User: The target is a nucleotidyltransferase from Phnomibacter.

Target sequence: MHPIIDNNKKAIIELCKQHGIASLCVFGSVLRNDFGPESDVDFLVSYVPDQSQLEKFDAFLSLKNNLEHLLKRDVDLLDAESIDNKYLRFFINQEKQLLYGEA

Starting nanobody, numbered sequentially: EVQLQASGGGFVQPGGSLRLSCAASGATLSKYIIGWFRQAPGKEREFVSAIYIGRFANHYYADSVKGRFTISRDNSKNTVYLQMNSLRAEDTATYYCAWIKVSPDFSKTIYWGQGTQVTVSS

Backbone model:
């Protein structure tokens, strides 16, 4: 796992607990050799059951901002429930790595 | 400075459709969160839908509109849309679009557009 993740893993997990996150995975360039100083960090997120959409939206805003502050770069959070492109879902599922919770 | 123009409201019968538009000027929509909110007379403004515009689009919908409303964007026109289908009397409200920015100190800044009236009546 890239050091940006490994060095911050404990803090990332704590943010997940604070935001009602059921699972968090990394994917994209952070898992590959083409990750550079300008690369975004991509996360796949799912939320615990029984949260309203407003609660999920507030958690998304807060988690994204907190992760960007922690990692000092842009973060893309992709809500697993928002994926409506089956090819994108397949691609992410092939490469993703679990950080928190159960996949 | 960011300016938001909401439009597309009107009168429609139950079961009908409308498409609202939120056009932004003064900034690009990339890396911004655009939300739709509504306010019926005597009620507080409530969340309807939001879209995060990045490499991936995240969509959020209030439970009361999920399955009936679809939020989308047109990057070439710097515009976000709310397609409202299967409209009901309880959807009657003034609809507002908002640009939502979260500062590094976790405060939210909400820039409101002008409201557009949606009325669903027989």

All structures and binding effects here are predictions, not measurements, and may be mistaken.

What does F106L/K108R do in the binder's CDR3 loop? F106 rests against target N65 and N66, and K108 forms a salt bridge with target D58.

Model: It comes out ahead in the prediction, and both swaps are kept. L106 touches the same asparagines, while R108 retains the bridge and adds target L61 and a hydrogen bond to D58's backbone. Arginine's extra donors may help, though neither swap is tested alone.

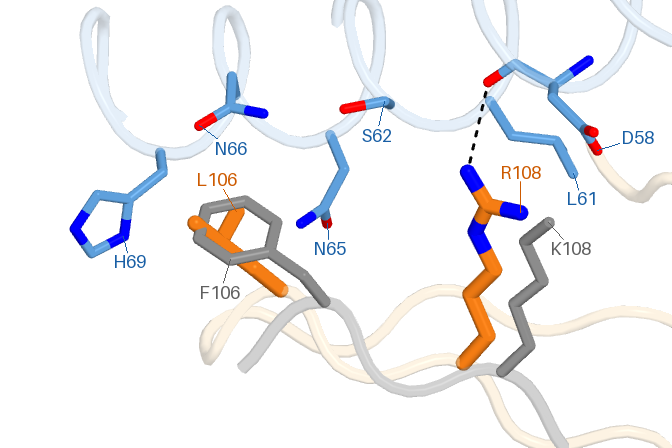
F106L/K108R near target D58, L61, N65 and N66, with old side chains gray, new ones orange and target residues blue. In every panel, a dashed line is a polar contact in that particular model; a bond that most other predictions lack is treated as absent in the text.

User: And R55K/F56Y in CDR2? R55 pairs with target D42 and D76, and F56 touches target F27, L78 and L88.

Model: This variant outperforms in silico and becomes the best design so far. K55 bridges target D40 and D42, while Y56 contacts target F27, L78, D42 and D76. A ring bearing a hydroxyl plausibly suits this partly greasy, partly acidic patch.

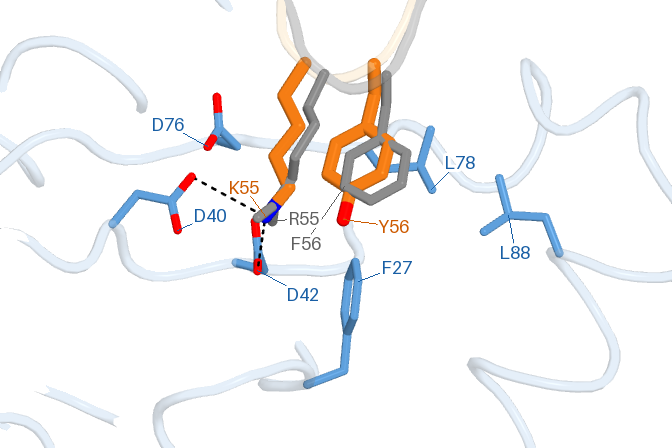
R55K/F56Y beside target F27, D40, D42, D76 and L78.

User: What about I33Y/Y56K? I33, in CDR1, lies against target F57 and L61, and Y56 covers that mixed patch.

Model: It falls far behind in the prediction. Y33 adds target F60, but K56 only grazes target D42 and D76. Charge probably cannot replace the ring's packing, although Y33 may share the blame.

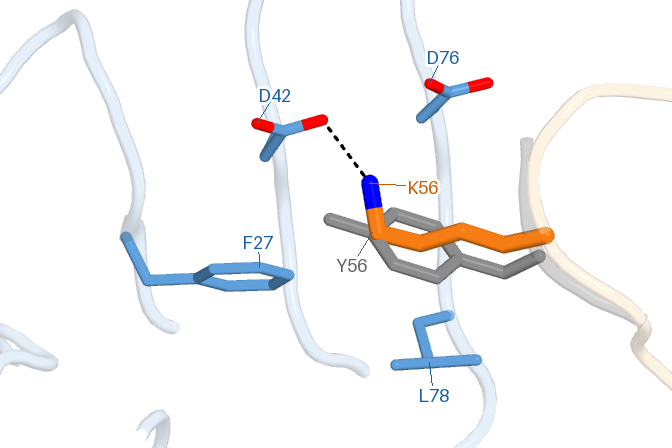
Y56K with target F27, D42, D76 and L78.

User: In CDR3, I100 skims target F57, and L106 touches target S62 and N65. How does I100L/L106V fare?

Model: The pair is predicted to be harmful. L100 settles against target F57, but V106 scarcely reaches target S62, a loss that might outweigh the gain.

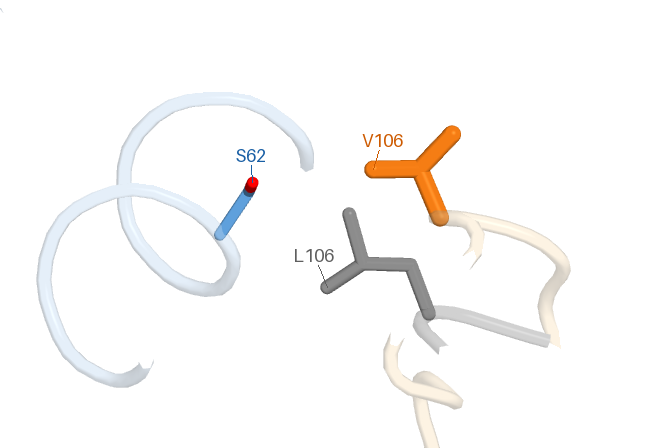
L106V near target S62, with the old binder laid onto the new pose.

User: And Y52E/I100A? Y52, in CDR2, leans on target F60, while I100 has that light contact with target F57.

Model: It underperforms badly in silico. E52 still meets target F60 and A100 touches target L61, but the binder's Y60 loses target K56 and F57. Placing a charge against a hydrophobic surface is a likely cost.

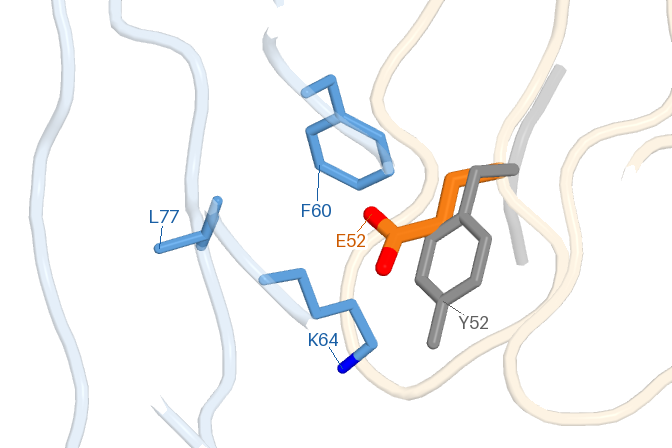
Y52E among target F60, K64 and L77.

User: What of N58K/L106Q? N58, in CDR2, hydrogen-bonds to the target backbone at L77 and D79, and L106 meets target S62 and N65.

Model: This one comes out behind in the prediction. K58 bridges target D79 and Q106 bonds to target N66, but these gains may not repay the lost backbone bonds.

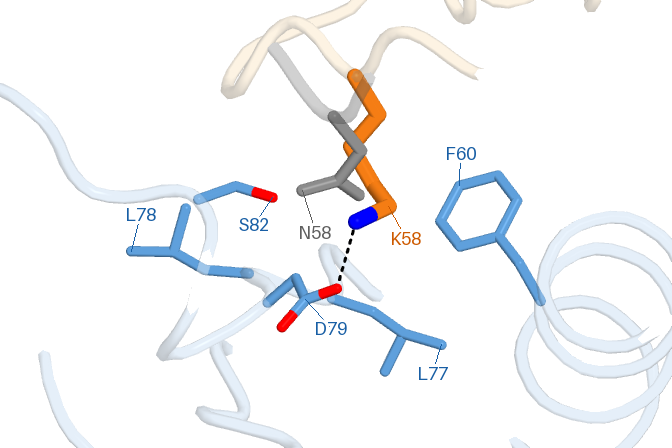
N58K beside target F60, L77, D79 and S82.

User: How about I33P/L106G? I33 sits on target F57 and L61, and L106 on target S62 and N65.

Model: The swaps are predicted to be helpful and carry forward. P33 keeps both partners, while G106 hardly touches the target. Binder F47, A50 and N58 gain contacts, so the nanobody may seat better overall, with side-chain packing at 106 dispensable here.

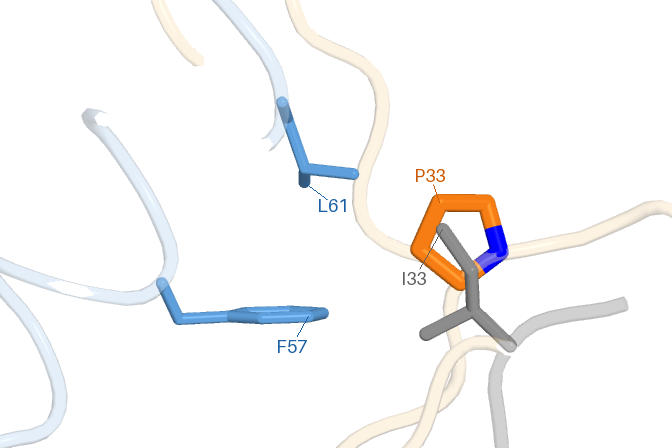
I33P against target F57 and L61.

User: And K55I/N58S? K55 bridges target D40 and D42, and N58 holds the backbone of target L77 and D79.

Model: The prediction puts it far behind. I55 stays against target D76 without the salt bridges, and S58 keeps only target F60. Both polar losses probably matter.

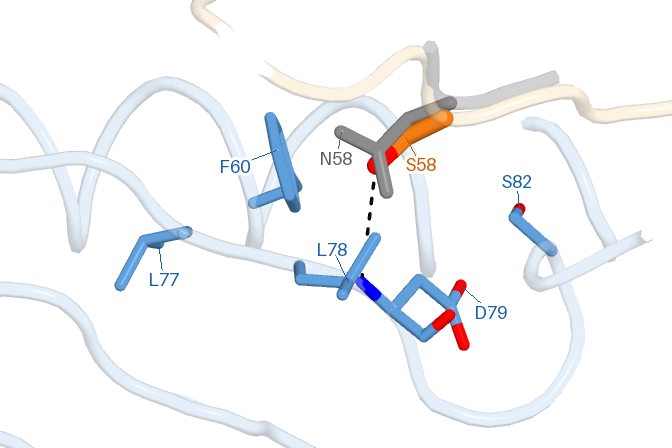
N58S near target F60, L77 and D79.

User: What does Y56H/R108Y do? Y56 now hydrogen-bonds to target D42 within its patch, and R108 touches target L54 and pairs with target D58.

Model: It is predicted to be very harmful. H56 keeps hydrophobic contacts but loses target D42 and D76, and Y108 finds no steady partner. Leaving these aspartates is a plausible cause.

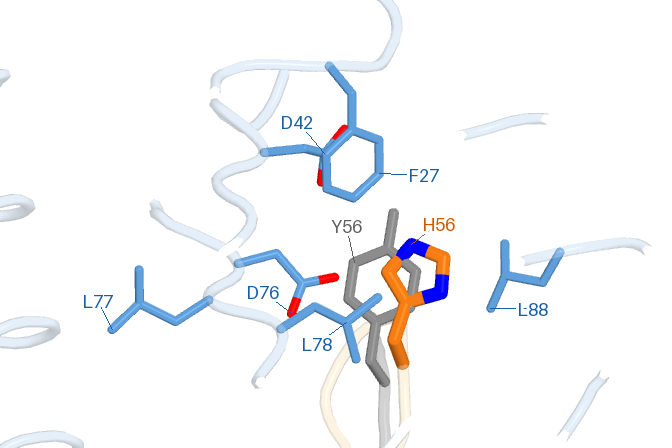
Y56H with target F27, D42, D76, L78 and L88.

User: In CDR2, I51 brushes target F57, while K55 pairs with target D40 and D42. What about I51R/K55W?

Model: In silico, it underperforms by a wide margin. R51 makes no lasting target contact, and W55 merely rests on target D76. This again suggests that position 55 needs positive charge, though R51 could also disturb the binder.

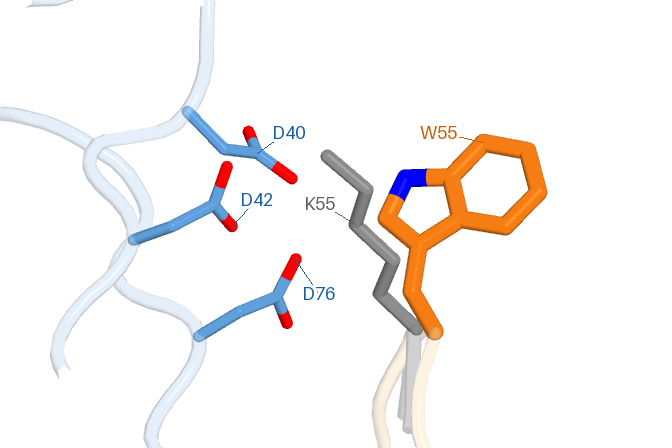
K55W near target D40, D42 and D76.

User: And K55R/R108K? The old residues bridge target D40 and D42, and target D58, respectively.

Model: It is predicted to be harmless but no better, so K55 and R108 stay. R55 still bridges target D42, and K108 touches target D58 without a bridge. Keeping both charges may cushion the change.

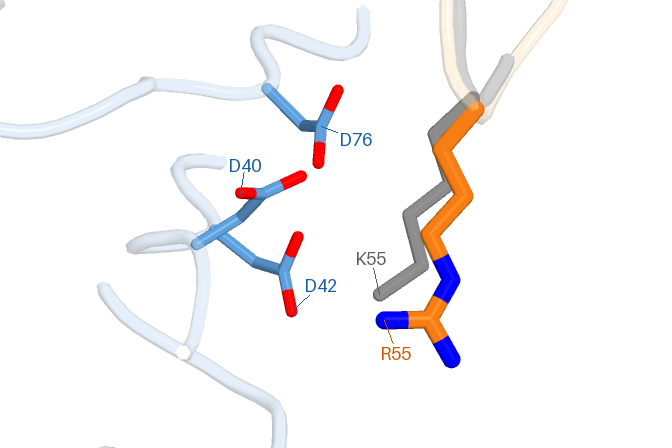
K55R beside target D40, D42 and D76.

User: What about L29I/A57T? L29, in CDR1, has no stable target contact, and A57, in CDR2, skims target L78 and S82.

Model: It comes out ahead in the prediction and is now the best design so far. Neither new residue gains a partner, although framework F37 picks up target L54. The contacts do not clearly explain the improvement.

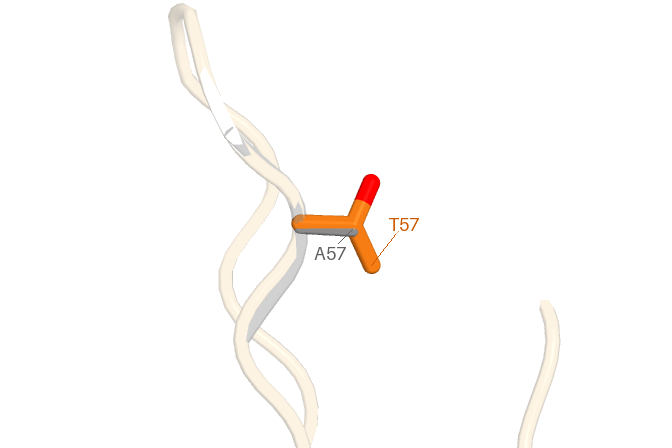
A57T, with no target residue close enough to draw.

User: How does Y56G/N58S fare? Y56 spans target F27, D42, D76 and L78, and N58 bonds to target L77 and D79.

Model: It underperforms severely in silico. Both small residues make only glancing contacts, and binder H59 loses its bond to target S82. CDR2 probably loses much of its grip.

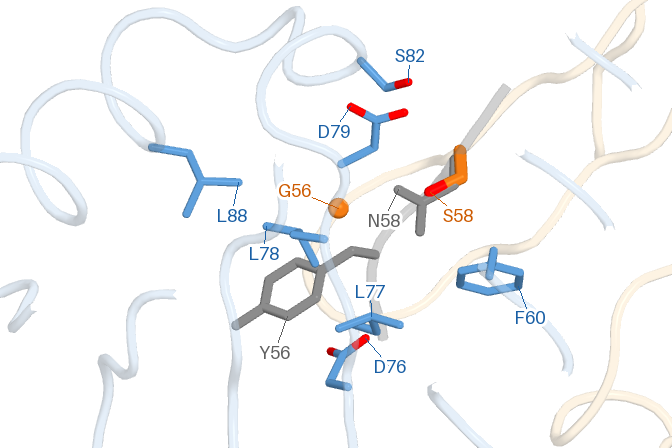
Y56G/N58S near target D76, L77, L78, D79 and S82.

User: And P104L/G106L in CDR3? P104 just reaches target N65, and G106 has no steady partner.

Model: This variant outperforms in silico, and both leucines are kept. L104 lies against target N65, N66 and H69, with backbone hydrogen bonds to target S62 and N66. L106 meets target H19, D58, A59 and S62. Added nonpolar surface and the removal of proline may let the loop fit along the helix.

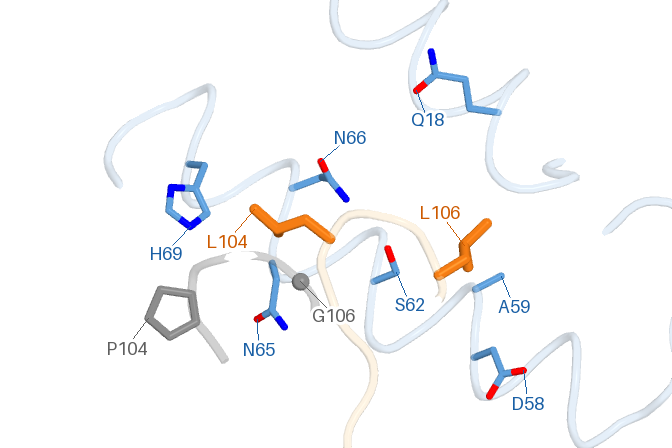
P104L/G106L near target A59, S62, N65, N66 and H69, with the old binder laid onto the new pose.

User: What does K55R/R108K do in this background? K55 bridges target D42, and R108 contacts target L54 and D58.

Model: This time it is predicted to be harmful. K108 bridges target D58 but misses L54, R55 has no salt bridge, and binder S103 loses its bond to target S62. Even conservative swaps seem to depend on their surroundings.

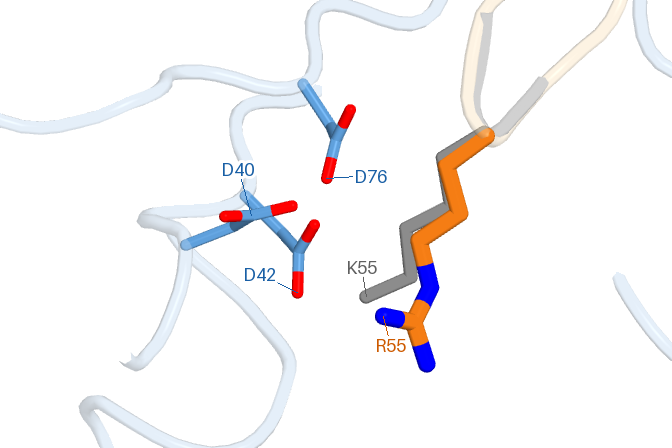
K55R with target D40, D42 and D76.

User: And T57D/S103T? T57 grazes target L78 and S82, and S103, in CDR3, has a backbone bond with target S62.

Model: The prediction is about level, so neither swap is adopted. The binder's D57 remains peripheral, and T103 keeps the bond, which presumably depends little on its side chain.

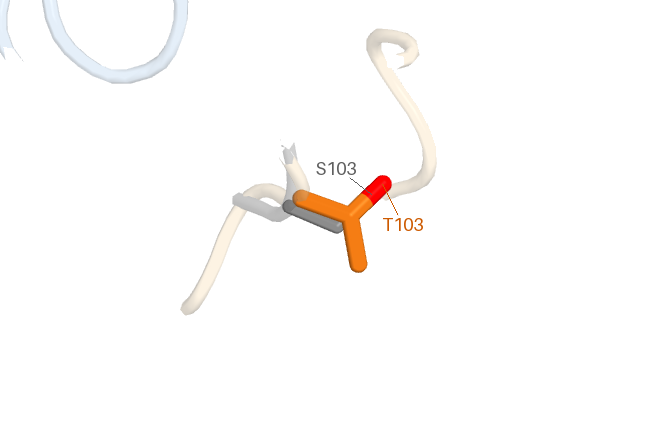
S103T, with no target residue near enough to show.

User: What about I51V/Y56S? I51 brushes target F57, and Y56 contacts target F27, D42, D76, L78 and L88.

Model: It lands far behind in the prediction. V51 changes little, while S56 hydrogen-bonds to target D76 but gives up the ring's packing, the likelier cause.

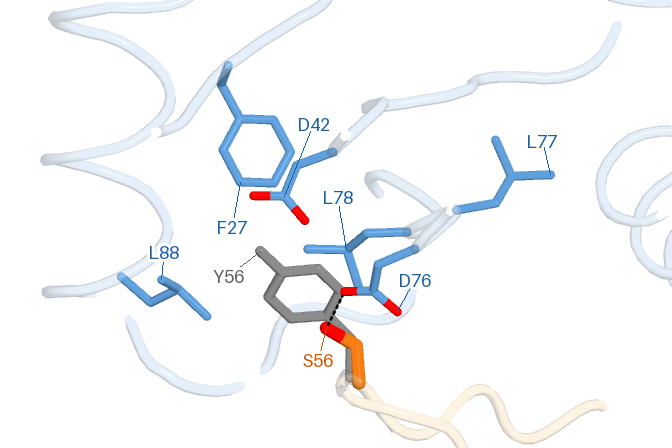
Y56S among target F27, D42, D76, L78 and L88.

User: Which design is best overall?

Model: The one carrying L29I/I33P/R55K/F56Y/A57T/P104L/F106L/K108R comes out far ahead of the start in the prediction, with a confidently modelled interface.

Final sequence: EVQLQASGGGFVQPGGSLRLSCAASGATISKYPIGWFRQAPGKEREFVSAIYIGKYTNHYYADSVKGRFTISRDNSKNTVYLQMNSLRAEDTATYYCAWIKVSLDLSRTIYWGQGTQVTVSS

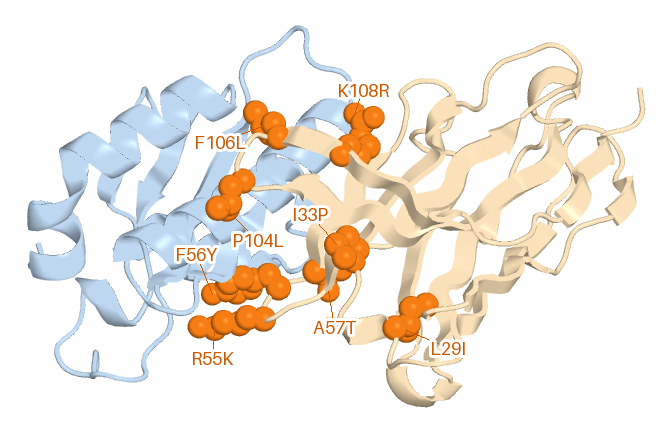
The final complex, with the target pale blue, the binder pale orange and side chains that differ from the start as orange spheres.

User: What does this target want from a binder?

Model: In CDR2, the predictions favor a positive residue at 55, preferably lysine, facing target D40 and D42. They also favor tyrosine at 56 across the acidic and hydrophobic patch, and asparagine at 58 bonding to the target backbone. Binder P33, Y52 and Y60 cover the hydrophobic face around target F57, F60 and L61. In CDR3, the preference is for leucines at 104 and 106 along the helix, and arginine at 108 beside target D58.

The predictions disfavor removing the charge at 55 or 108, shrinking or charging the binder's Y56, replacing its N58, or making 52 acidic. Because the swaps come in pairs, each single-position preference remains an inference.